Substitutions in a minibinder modelled against pseudoazurin

The target is pseudoazurin from Alphaproteobacteria, with the sequence MKFKTVAAAALMSLAAMPALAETFEVKMLNRGETGNMVFEPRFVAAQVGDTVRFVPTDKGHSAESIDEMLPEGQEAFKGRINEEIEIELTAEGVMGVECKPHTALGMVMAIQVGDAPVPEGFLDVKLPRKAASTFEEIVDENLGES

The starting minibinder has the sequence QEATKEELEQAFKDLVAEVAKNPENEDTIDDVYDQLEYYDGYEGLKAILRKLAKAFGLEEKYAKYLQ

All structures and binding effects described here are computational predictions, and only experiments could confirm them.

In trial 1, E9D+D30N is predicted to weaken binding relative to the starting design, which remains the parent sequence. Binder E9, in helix 1, rests against target L105, while D30, in helix 2, contacts target R80 and I81, forming a salt bridge with the former and a hydrogen bond with the backbone of the latter. Aspartate shortens the reach of position 9 and asparagine removes the charge at position 30. The variant cannot be placed reliably on the target, so its own contacts are unknown.

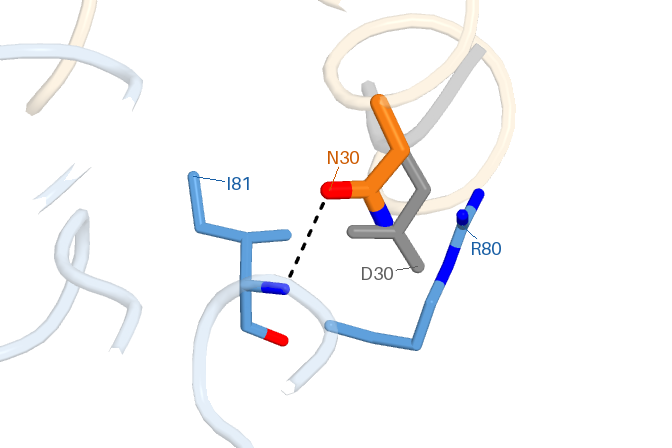
D30N beside target R80 and I81, with the old side chain in gray, the new one in orange and target residues in blue, as in all close-ups. The close-ups each come from a single predicted structure, whose polar contacts are dashed; the description keeps to bonds found in a majority of the models.

Trial 2 introduces E9F+Y39V, which is expected to reduce affinity and is discarded. An aromatic ring replaces the flexible glutamate next to target L105, and valine replaces a loop tyrosine that only grazes target A104 and P128. Phenylalanine might seem a natural partner for leucine, but no dependable complex emerges.

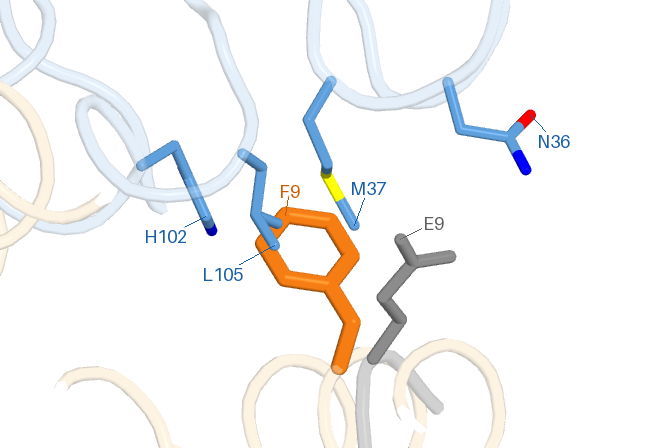
E9F overlaid on the parent pose, near target N36, M37, H102 and L105.

The K13L+V16L variant of trial 3 is a poorer predicted binder and is not kept. Both sites lie in helix 1, where K13 has no persistent target contact and V16 sits against target G60. Glycine lets a neighboring side chain approach the backbone closely, so leucine may be too long here, although the variant's placement is too uncertain to tell.

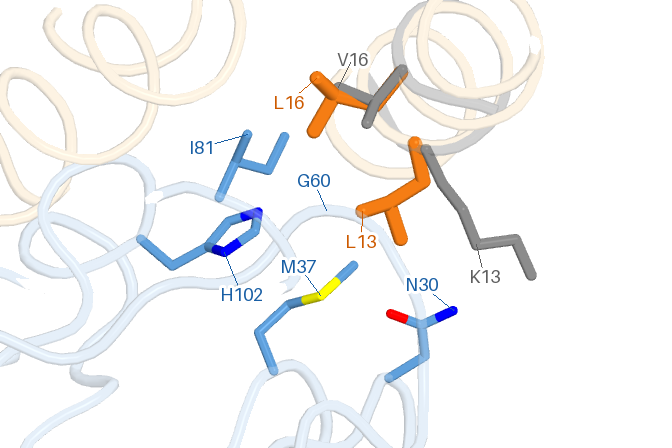
K13L+V16L overlaid on the parent pose, near target M37, G60 and H102.

In trial 4, D27N+Y38F is predicted to be deleterious, and the parent sequence stands. Binder D27, in helix 2, forms a salt bridge with target R80. The loop residue Y38 hydrogen-bonds to target E98 and also lies against target K100, L127 and P128. Removing the charge from one and the hydroxyl from the other leaves no reliable binding mode, and either loss could be responsible.

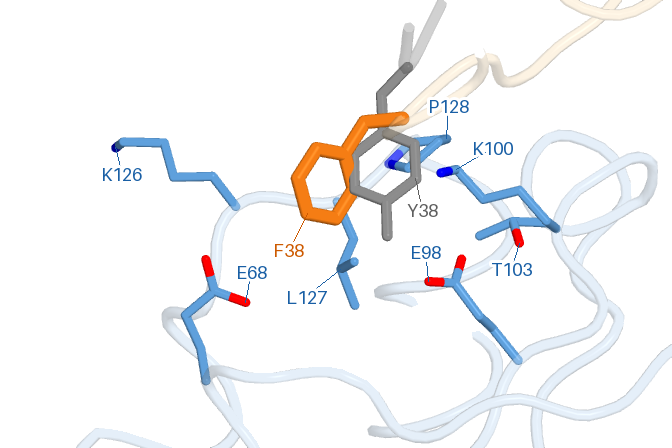
Y38F overlaid on the parent pose, among target E98, K100, L127 and P128.

Trial 5 tests E9K+E26Y, which is predicted to weaken binding and is dropped. Lysine reverses the charge beside target L105. Tyrosine replaces a helix 2 glutamate that touches target I81 and hydrogen-bonds to target N82, an arrangement a bulky ring may not reproduce. The modelled complex is too uncertain to show new contacts.

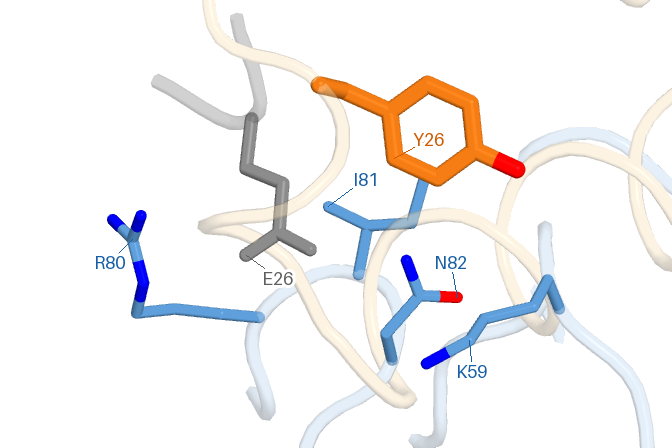
E26Y overlaid on the parent pose, near target K59, R80, I81 and N82.

In trial 6, A17L+D30Q is expected to enhance affinity and becomes the parent sequence. In helix 1, A17 has no lasting contact, whereas L17 just reaches target K59. Q30 gives up the salt bridge to target R80 and the packing against target I81, but still lies along R80 and hydrogen-bonds to the I81 backbone. A negative charge at position 30 is thus dispensable in this setting, though the contacts do not clearly explain the gain.

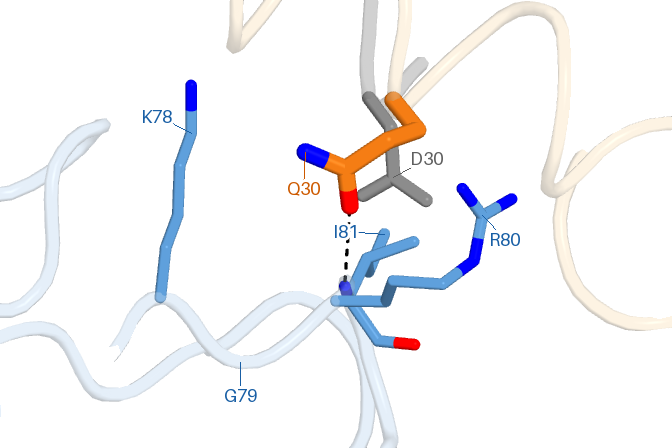
D30Q beside target K78, G79, R80 and I81.

The E9I+G44Y pair of trial 7 is predicted to reduce affinity and is not retained. Isoleucine puts a branched, nonpolar group where E9 meets target L105, and tyrosine adds bulk at a helix 3 glycine with no consistent target contact. The variant lacks a credible pose, and the cause could lie at the interface or within the binder's fold.

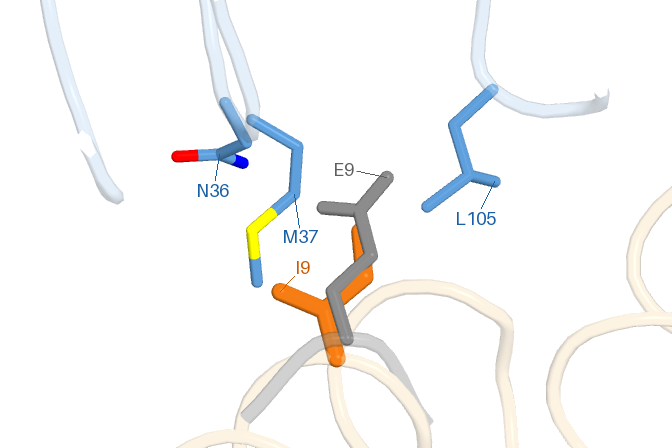
E9I near target N36, M37 and L105.

In trial 8, K5Y+Y33F is predicted to strengthen binding greatly, and both mutations enter the parent sequence. Near the start of helix 1, K5 makes no sustained contact, but Y5 lies against target K130. In helix 2, Y33 hydrogen-bonds to the backbone of target G60 and packs against target I81 and P101, whereas F33 rests on target K100 and P101. Both new rings can cover the hydrocarbon part of a lysine, and K5Y also removes a positive charge near a basic stretch of the target. Either mutation may account for the gain.

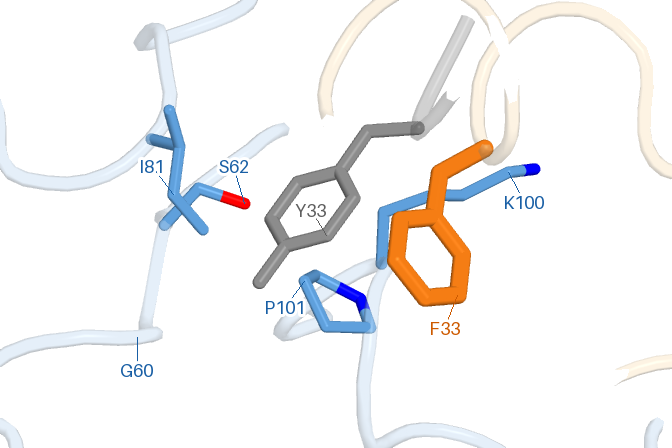
Y33F among target G60, I81, K100 and P101.

Trial 9 yields L17Q+L45R, a much poorer predicted binder that is set aside. Binder L17 lightly touches target N30 and K59, while L45, in helix 3, makes a leucine-to-leucine contact with target L105. Arginine would bring a charge into that nonpolar contact, a plausible cost, but the variant has no trustworthy pose and the effect of Q17 cannot be separated.

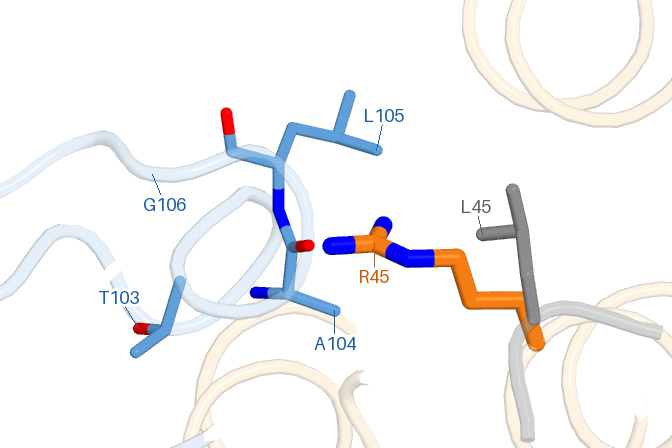
L45R overlaid on the parent pose, near target T103, A104 and L105.

In trial 10, E9M+G41E is expected to reduce affinity sharply, leaving the parent sequence unchanged. In this parent, E9 forms a salt bridge with target K130 as well as touching target L105, and methionine cannot supply the charge. Binder G41 skims target R129 from a loop. Glutamate could in principle pair with that arginine, but may restrict a backbone that relies on glycine. No well-defined complex is obtained.

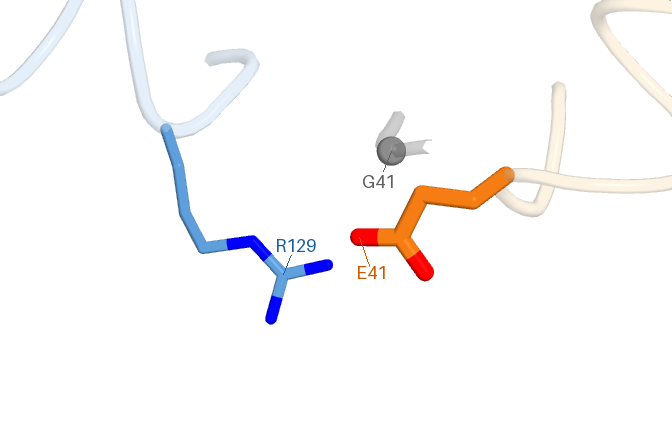
G41E overlaid on the parent pose, beside target R129.

Trial 11 combines D40S+L45F, which is predicted to be strongly deleterious and is rejected. The loop residue D40 packs against target P128 and R129, engaging R129 through both a salt bridge and a hydrogen bond to its backbone. S40 keeps none of this. F45 reaches target A104 as well as L105, and binder L17 settles against target N30 and M37, but binder Y5 and V16 lose their contacts with target K130 and G60. The added nonpolar contacts apparently do not offset these losses.

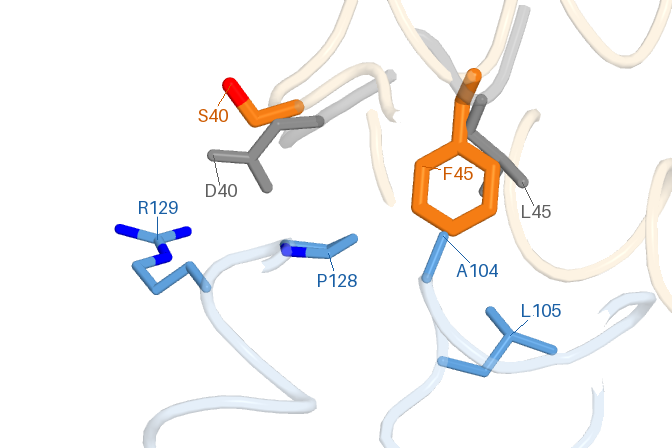
D40S+L45F with target A104, L105, P128 and R129.

The F12Y+L17F variant of trial 12 is a better predicted binder and becomes the parent sequence. In helix 1, F12 packs against target P101 and L105, whereas Y12 hydrogen-bonds to the P101 backbone, whose carbonyl is a natural acceptor for a hydroxyl. F17 brushes target N30 and K59 much as L17 does. The new hydrogen bond is the more evident explanation, although it is not tested alone.

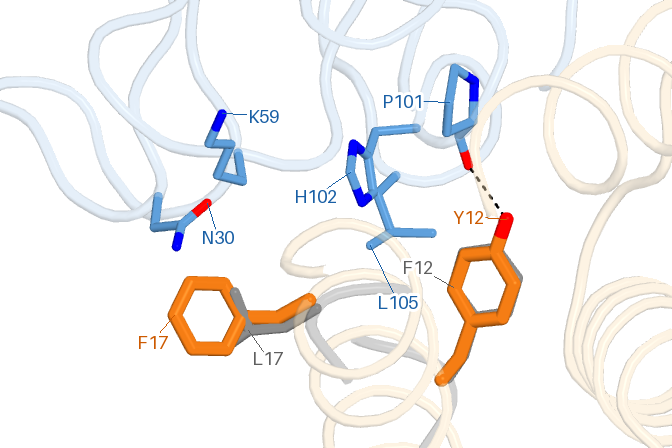
F12Y+L17F with target N30, K59, P101, H102 and L105.

In trial 13, A20Y+L45F is predicted to weaken binding substantially and is not adopted. Binder A20, in helix 1, sits against target K59, and its backbone hydrogen-bonds to target N82. Y20 instead lies on target G60 and I81. Position 45 goes from a slight to a fuller contact with target L105, and binder Q30 gains packing against I81, but binder V16 loses its packing on G60, and binder E26 on I81 and N82. The large ring at position 20 may be displacing its neighbors, though L45F also accompanies the loss of the V16 contact in trial 11.

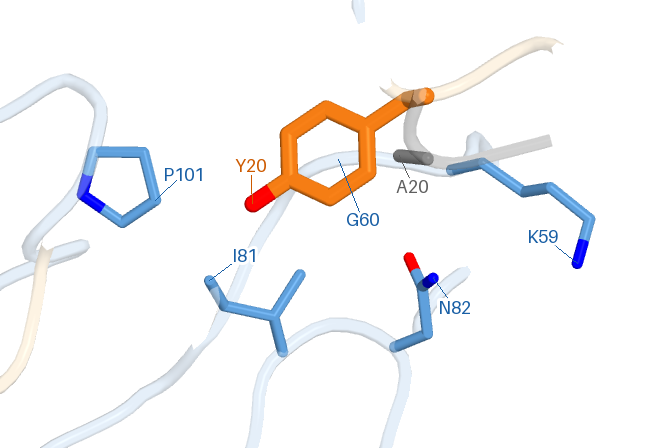
A20Y among target K59, G60, I81 and N82.

Trial 14 introduces E9G+F17P, which is expected to reduce affinity markedly and is discarded. The binder adopts a different pose in which neither new residue holds a contact, losing the links from E9 to target L105 and K130 and the light touch of F17 on target N30 and K59. Glycine and proline both tend to destabilize helices, so helix 1 itself may be compromised.

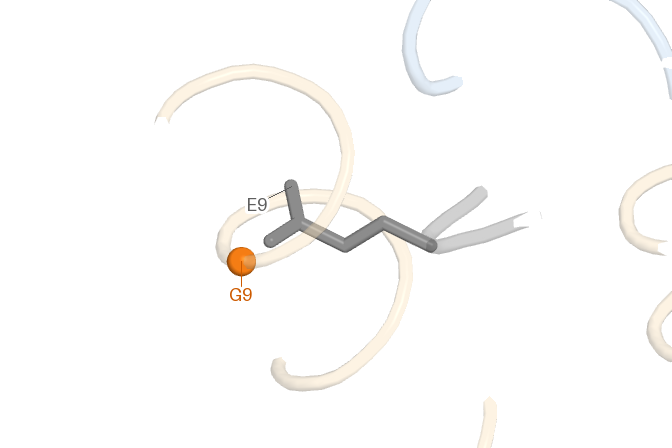
E9G with the parent binder overlaid on the variant's pose, with no target residue near enough to be drawn.

In trial 15, V16Y+A20K gives a far poorer predicted binder, and the parent sequence is kept. Both mutations enlarge residues that fit closely against target K59 and G60, and K20 also brings a positive charge toward K59. Crowding and repulsion are plausible causes, but there is no reliable structure in which to check them.

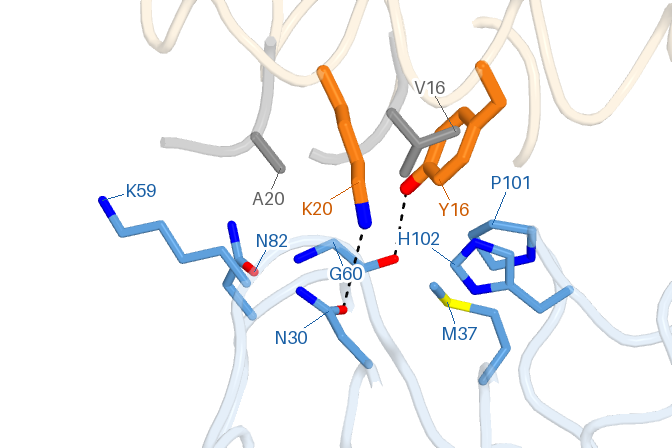
V16Y+A20K overlaid on the parent pose, near target K59, G60 and N82.

At the same positions, V16A+A20D in trial 16 is predicted to be highly deleterious and is not carried forward. Alanine shortens the side chain that meets target G60. Aspartate might complement target K59, yet it puts a charge into a close contact and favors helices less than alanine does. The binding mode is unresolved. Together with the earlier variants, this suggests a narrow tolerance for size and polarity here.

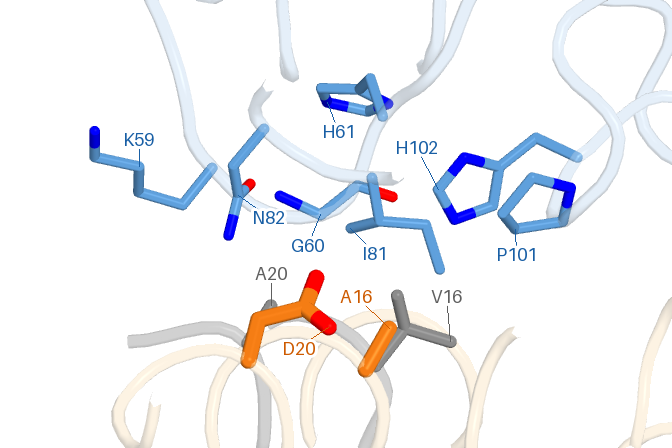
V16A+A20D near target K59, G60, H61 and N82.

In trial 17, F17T+F33V is predicted to be roughly neutral, so the parent sequence is not replaced. T17 makes only glancing contact, with target N30 and M37 rather than N30 and K59. V33 still rests on target K100 and P101. Unless opposing effects cancel, neither position requires an aromatic ring.

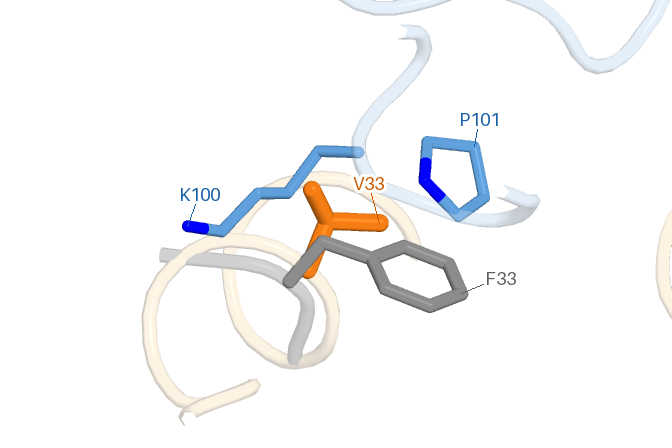
F33V beside target K100 and P101.

Trial 18 tests K13R+Q30K, which is expected to weaken binding severely and is rejected. In this parent, binder K13 lies against target M37 and L105, presumably through its hydrocarbon stem, and arginine would add a broader charged tip. K30 replaces the glutamine that hydrogen-bonds to the backbone of target I81 and puts a positive charge beside target R80. Repulsion is a reasonable inference, but the variant's pose is too uncertain to confirm it.

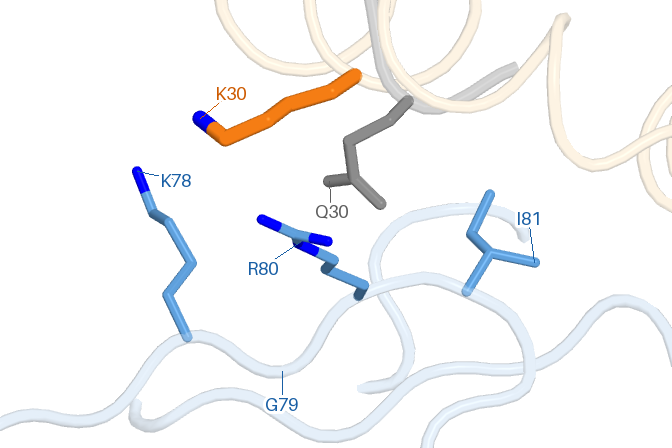
Q30K near target K78, G79, R80 and I81.

The best design is the one from trial 12. It carries K5Y+F12Y+A17F+D30Q+Y33F, has a confidently modelled interface and is a far better predicted binder than the starting design. Its sequence is QEATYEELEQAYKDLVFEVAKNPENEDTIQDVFDQLEYYDGYEGLKAILRKLAKAFGLEEKYAKYLQ

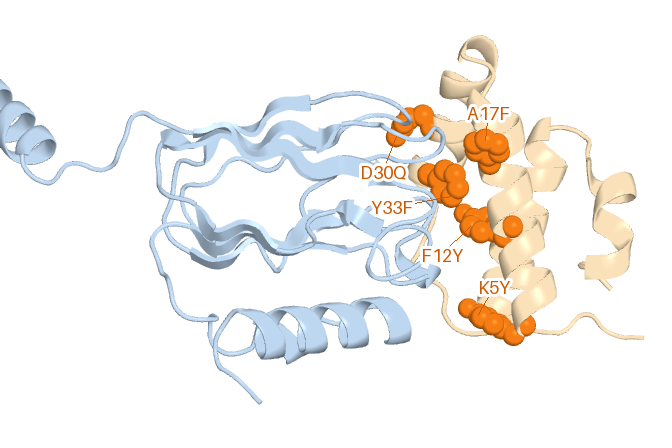
The final complex, with the target in pale blue, the binder in pale orange and side chains that differ from the start as orange spheres.

Because the mutations come in pairs, preferences at single positions remain inferences. Along helix 1, the predictions favor Y5 against target K130, E9 reaching both target L105 and K130, Y12 hydrogen-bonding to the backbone of target P101, and K13 lying across target M37 and L105. Compact V16 and A20 suit the surface at target K59 and G60, while the peripheral position 17 accepts leucine, phenylalanine or threonine.

In helix 2, the favored binder has E26 at target I81 and N82, I29 against I81, and a neutral glutamine at position 30 bonding to the I81 backbone. Acidic D27 and D34 pair with target R80 and K78, and a nonpolar residue at position 33, phenylalanine or valine, covers target K100 and P101. In the following loop, Y38 offers a hydroxyl to target E98 and a ring to target T103, L127 and P128, while D40 engages the charge and backbone of target R129.

The predictions disfavor replacing E9, V16 or A20 with any of the residues tried, stripping the polar groups from D27, Y38 or D40, and exchanging L45 for arginine or phenylalanine. They also argue against helix-breaking residues in helix 1 and new positive charges facing target K59 or R80.